A tyrosine on a β-strand, with its backbone available for pairing and a lysine and a leucine on either side, marked this site on a single-strand binding protein family member from Facklamia. The binder was a nanobody of 118 residues. All structures and outcomes here were computed rather than measured, with each effect resting on a prediction of how well the interface formed.

Target sequence, possibly one domain of the protein: MSEKFQYKGQVSYQKIIKASDPTLVLFKLKLIDHPLNPTNLIGKEFTALIARKALTFMFEVIIGDYILIYGHFNAKNQFITEKYLIEKRMPRSYEKIIKQLPPHKNL

Starting nanobody: EVQLVESGGGLVQPGGSLRLSCTASGMISNIFRMGWYRQAPGNQRELAATITKGGDTYYADSVKGRFTISRDKNTVYLQMNSLKPEDTAVYYCHLIDDTGGSKLARYWGQGTQVTVSS

Numbering ran sequentially along each chain, without an antibody scheme. In the starting design, the first reference, CDR3 lay along that strand, with Ser102 and Leu104 pairing backbone to backbone with the target's Tyr84. The binder's Asp98, Lys103 and Arg106 formed salt bridges to the target's Lys83, Glu60 and Glu87, respectively. CDR1, CDR2 and the framework reached the target's Tyr70, Gln6, Lys8 and the loop from His34 to Leu36.

The first step, F32V in CDR1, was computed to be negative for binding. Phe32 had rested against the target's Tyr70, and with valine the nanobody could not be placed with confidence. The short, branched side chain probably could not replace the contact between the rings, and Phe32 stayed.

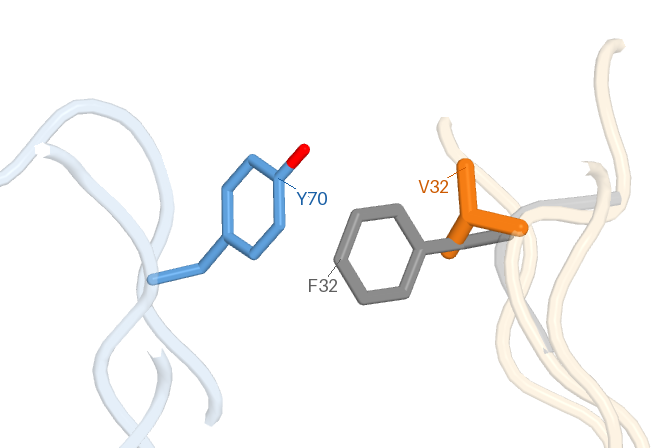
F32V is overlaid on the reference pose near the target's Tyr70, with the old side chain gray, the new one orange and target residues blue. Only one of the repeated predictions is pictured each time, with dashes for its possible hydrogen bonds; the discussion ignores those that don't recur across predictions.

K103R in CDR3 left predicted affinity about unchanged. Arginine preserved the salt bridge to the target's Glu60 and the packing on Tyr84, added Ile86, and still sat near the like charge of Arg89. Elsewhere, the binder's Tyr37 lost its hydrogen bond to Lys8, and its Leu47 came away from His34. Gains and losses may have cancelled, and the reference kept lysine.

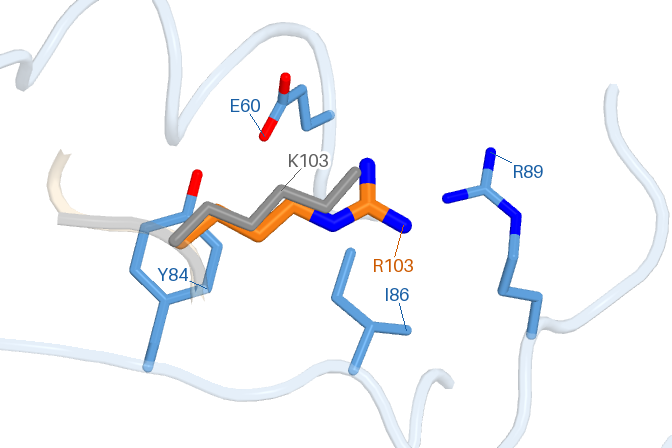
K103R is shown with the target's Glu60, Tyr84, Ile86 and Arg89.

As a result of A105N, also in CDR3, modelled affinity was gained. Alanine and asparagine both only grazed the target's Leu85, so the contacts did not explain the improvement. This design became the reference.

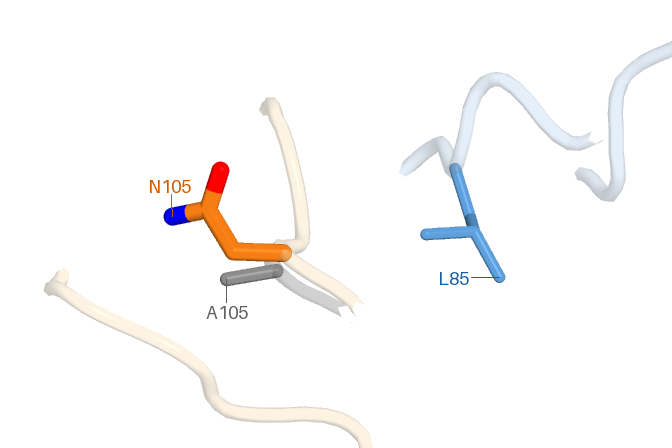
A105N is shown beside the target's Leu85.

Computed against that reference, R106K in CDR3 was negative for binding. Lysine still lay against the target's Leu85 and Glu87 and hydrogen-bonded to the Glu87 backbone. It was no longer close to the target's Lys8, but it had lost the salt bridge to Glu87, and a charge without a partner may have been costly. New packing between the binder's Arg33 and the target's Leu36 did not compensate, and the mutation was dropped.

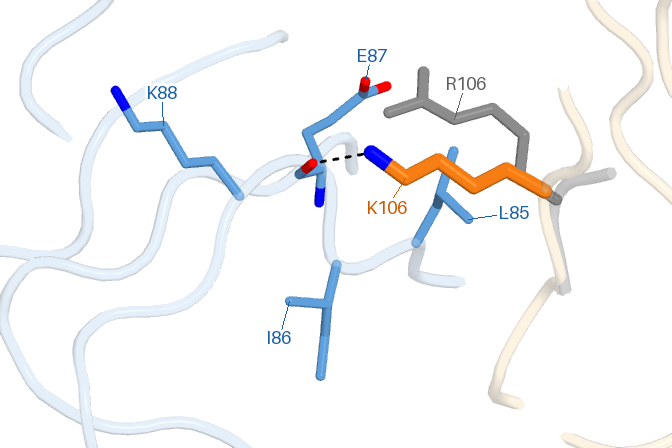
R106K is shown with the target's Leu85, Ile86, Glu87 and Lys88.

At the same position, R106Y lowered predicted affinity sharply. Arginine had stretched across the target's Leu85 to reach Glu87, whereas tyrosine gave no reliable binding geometry. A rigid ring was perhaps unable to follow that path to the backbone. The reference stood.

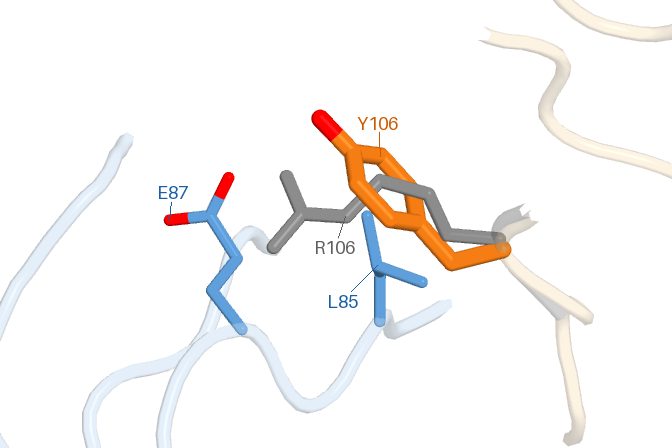
R106Y is overlaid on the reference pose by the target's Leu85 and Glu87.

With R106Q, predicted affinity toward the target was gained. Glutamine kept the packing on the target's Leu85 and the hydrogen bond to the Glu87 backbone. It gave up the salt bridge and packing with Glu87, but also removed a positive charge from the vicinity of Lys8. Taken with lysine and tyrosine, this suggested that the position suited a flexible hydrogen-bonding side chain, preferably uncharged. Gln106 joined Asn105 in the reference.

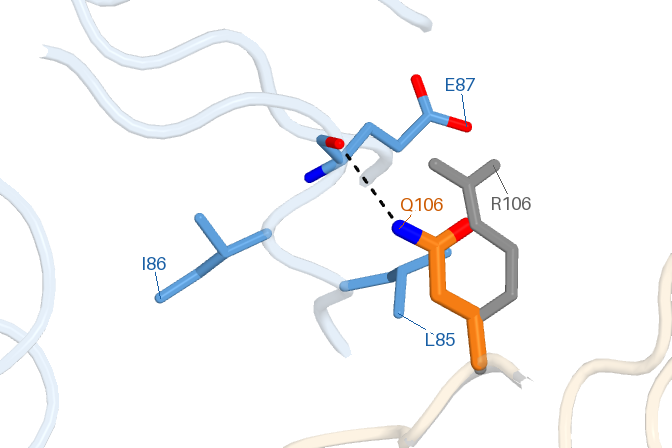
R106Q is shown with the target's Leu85, Ile86 and Glu87.

The next step combined G101S and S102D in CDR3, and the computed outcome was negative for binding. The backbone bonds to the target's Lys83 and Tyr84 survived, but aspartate lacked the hydrogen bond that Ser102 had made to the Arg52 backbone. The binder's Gly100 switched its backbone bond from Arg52 to Lys83, and its Lys103 stopped packing against Glu60. Replacing a hydroxyl donor with a carboxylate may have unsettled the loop, though the two mutations could not be judged separately. Neither was kept.

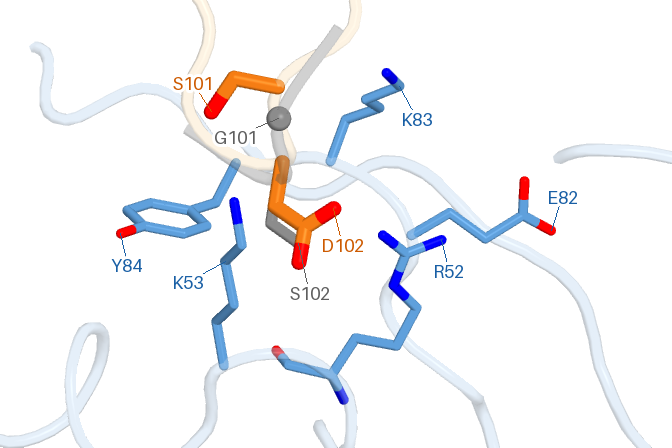
S102D and G101S are shown with the target's Arg52, Lys53, Glu82, Lys83 and Tyr84.

L104E in CDR3 greatly lowered modelled affinity. Leu104 had nestled against the target's Lys83, Tyr84 and Leu85 while pairing with the Tyr84 backbone, and the glutamate variant had no dependable pose. A carboxylate would presumably pay heavily for shedding water there, even with a lysine nearby. Leucine stayed.

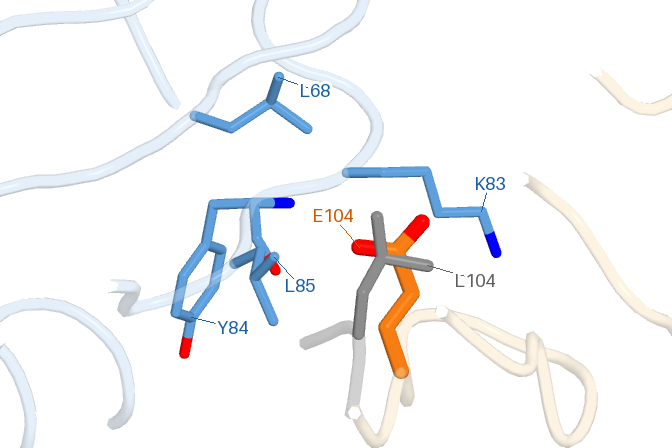
L104E is overlaid on the reference pose among the target's Leu68, Lys83, Tyr84 and Leu85.

As a result of D98Y, earlier in CDR3, much of the predicted affinity was lost. Asp98 had both leaned on the target's Lys83 and paired with its charge, and with tyrosine the arrangement of the complex became uncertain. Loss of the salt bridge was a likely cause, although the added bulk could also have mattered. Aspartate was retained.

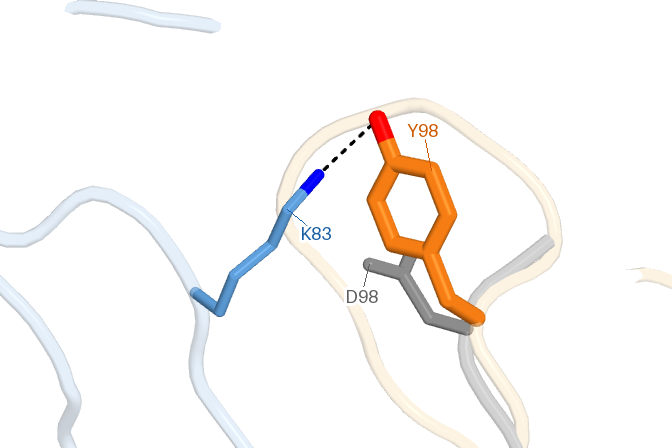
D98Y is shown beside the target's Lys83.

Compared with the reference, Q106G was computed to be strongly negative for binding. Glutamine had covered the target's Leu85 and bonded to the Glu87 backbone, while glycine yielded no convincing complex. Removing the charge here was evidently not enough: the side chain itself seemed useful, and glycine may also have loosened the loop. Gln106 remained.

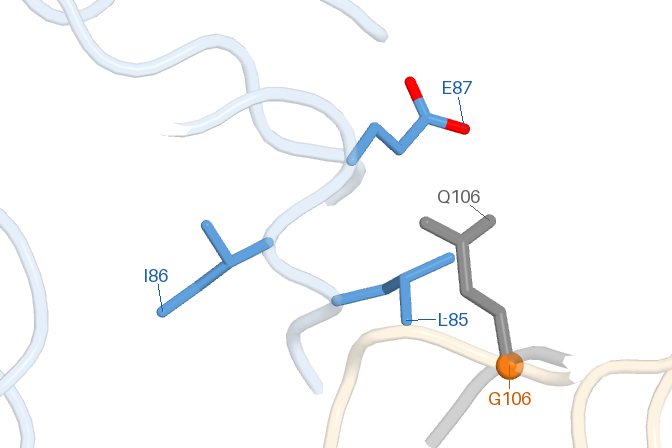
Q106G is overlaid on the reference pose by the target's Leu85, Ile86 and Glu87.

Together, G101S and L104G lowered expected affinity by a wide margin. Gly101 had made a backbone bond to the target's Lys83, and Leu104 had covered Lys83 through Leu85, but the variant could not be positioned reliably. I suspected the missing leucine side chain, although G101S was never tried alone and could have contributed. Both were discarded.

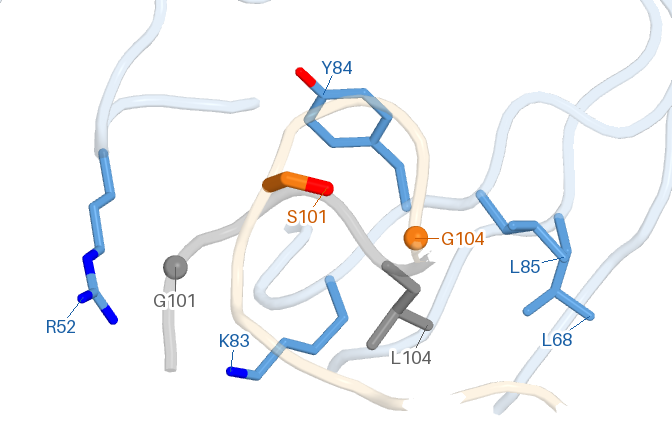
L104G and G101S are overlaid on the reference pose with the target's Arg52, Leu68, Lys83, Tyr84 and Leu85.

With L104N and N105H, a great deal of modelled affinity was lost. Leu104 had been closely engaged with the target strand, whereas Asn105 had only brushed its Leu85, and no trustworthy pose emerged for the new pair. This fitted a need for a hydrophobic residue at 104, but position 105 had already mattered despite little contact, so histidine might have shared the blame. The reference was unchanged.

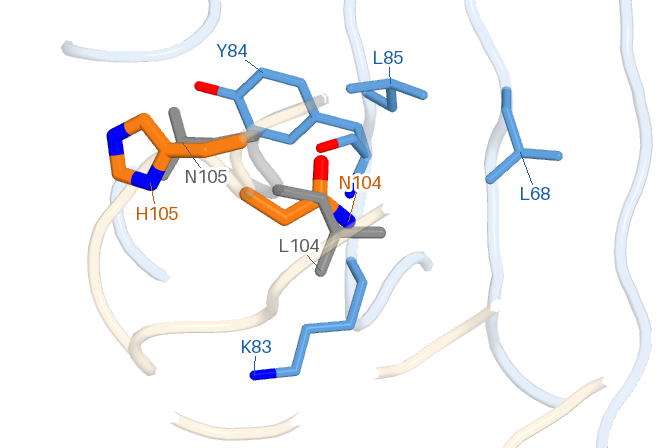
L104N and N105H are overlaid on the reference pose with the target's Leu68, Lys83, Tyr84 and Leu85.

R33E in CDR1, combined with K103R, was computed to be strongly positive for binding. Glu33 hydrogen-bonded to the target's Gln6, as arginine had. Arg103 kept lysine's contacts with the target's Glu60 and Tyr84, now without lying close to Arg89. The binder's Tyr58 gained packing on Pro35, while its Ser102 lost the bond to the Arg52 backbone. Because K103R alone had made little difference in an earlier background, R33E or the combination seemed responsible. An acid may have better suited a surface bearing the target's Lys8, although no new salt bridge appeared. Both mutations entered the reference.

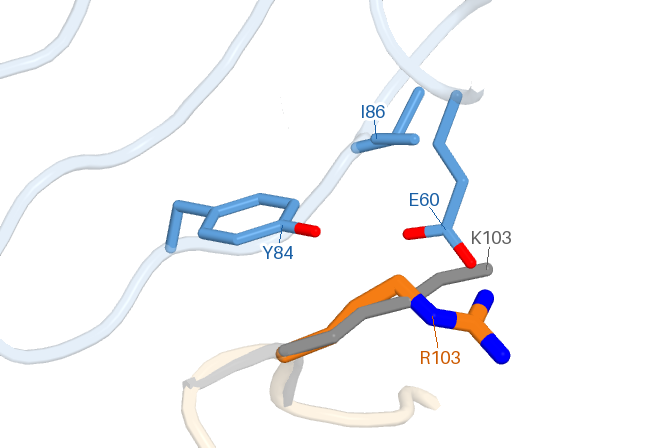
K103R is shown with the target's Glu60, Tyr84 and Ile86.

D56R in CDR2 kept predicted affinity about the same. Neither residue made a lasting contact with the target, which probably explained why a full charge reversal mattered so little. The reference kept Asp56.

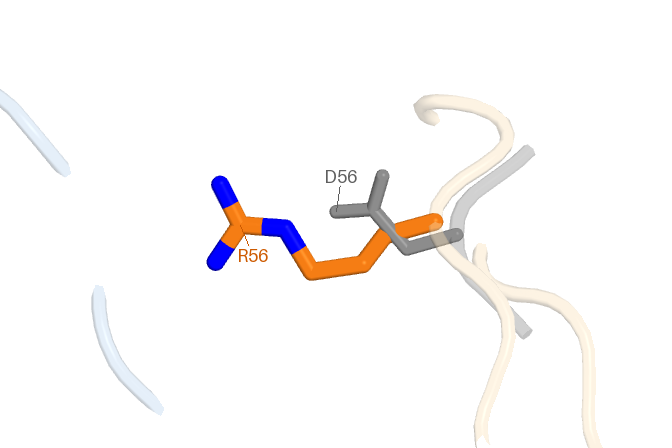
D56R is shown with no target residue close enough to be drawn.

As a result of Y58D, also in CDR2, computed affinity fell steeply. The tyrosine ring had lain against the target's Pro35 and Leu36, which aspartate scarcely reached. The nanobody shifted, its Glu33 losing the bond to Gln6 and its Leu47 leaving His34. A small charged group was plausibly a poor match for this nonpolar part of the loop, and Tyr58 stayed.

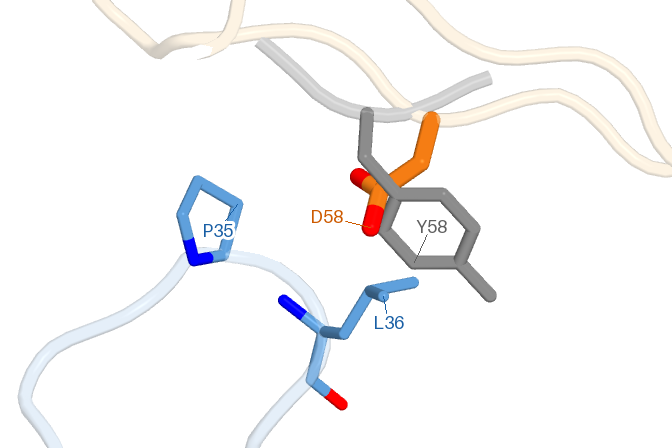
Y58D is shown with the target's Pro35 and Leu36.

Set against the reference, F32L in CDR1 was strongly negative for predicted binding. Leucine settled against the target's Gln6 instead of Tyr70, and the nanobody moved. Its Glu33 traded Gln6 for a salt bridge to Lys8 and a hydrogen bond to His34, and its Thr52 met Pro35. Meanwhile, the framework's Tyr37 and Leu47 lost their contacts with Lys8 and His34, respectively. As with valine, hydrophobicity alone seemed a poor substitute for the aromatic ring, and Phe32 was kept.

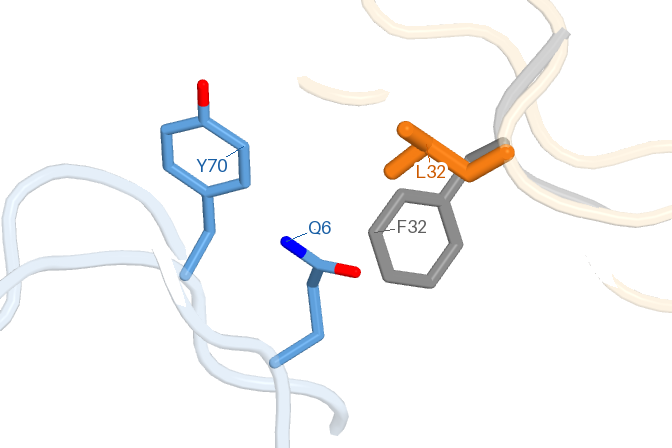
F32L is shown by the target's Gln6 and Tyr70, with the old binder laid onto the new pose.

The best design overall carried R33E, K103R, A105N and R106Q. It was predicted to bind far better than the starting nanobody, and its interface was modelled with confidence.

Final nanobody: EVQLVESGGGLVQPGGSLRLSCTASGMISNIFEMGWYRQAPGNQRELAATITKGGDTYYADSVKGRFTISRDKNTVYLQMNSLKPEDTAVYYCHLIDDTGGSRLNQYWGQGTQVTVSS

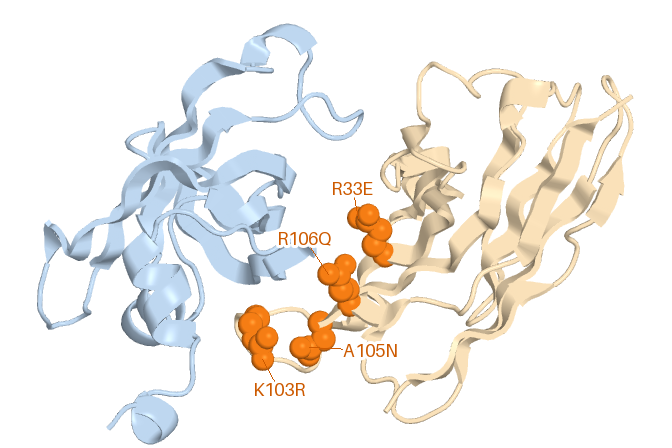
The whole final complex is shown with the target pale blue, the binder pale orange and the side chains that differ from the start as orange spheres.

The predictions favored a CDR3 paired with the target's backbone at Tyr84, with a hydrophobic Leu104 covering Lys83 through Leu85. Around it, they favored an acid at binder position 98 for Lys83, a lysine or arginine at 103 for Glu60, and a neutral, flexible glutamine at 106 that lay over Leu85 and bonded to the backbone of Ile86 and Glu87. Asparagine was preferred to alanine at 105, for reasons the contacts did not reveal.

Beyond CDR3, they favored aromatic rings at binder positions 32 and 58, facing the target's Tyr70 and its Pro35 and Leu36, and glutamate at 33, at least alongside Arg103. They argued against shrinking either ring, putting a polar residue or glycine at 104, replacing Asp98 with tyrosine, combining Ser101 with Asp102, or placing lysine, tyrosine or glycine at 106.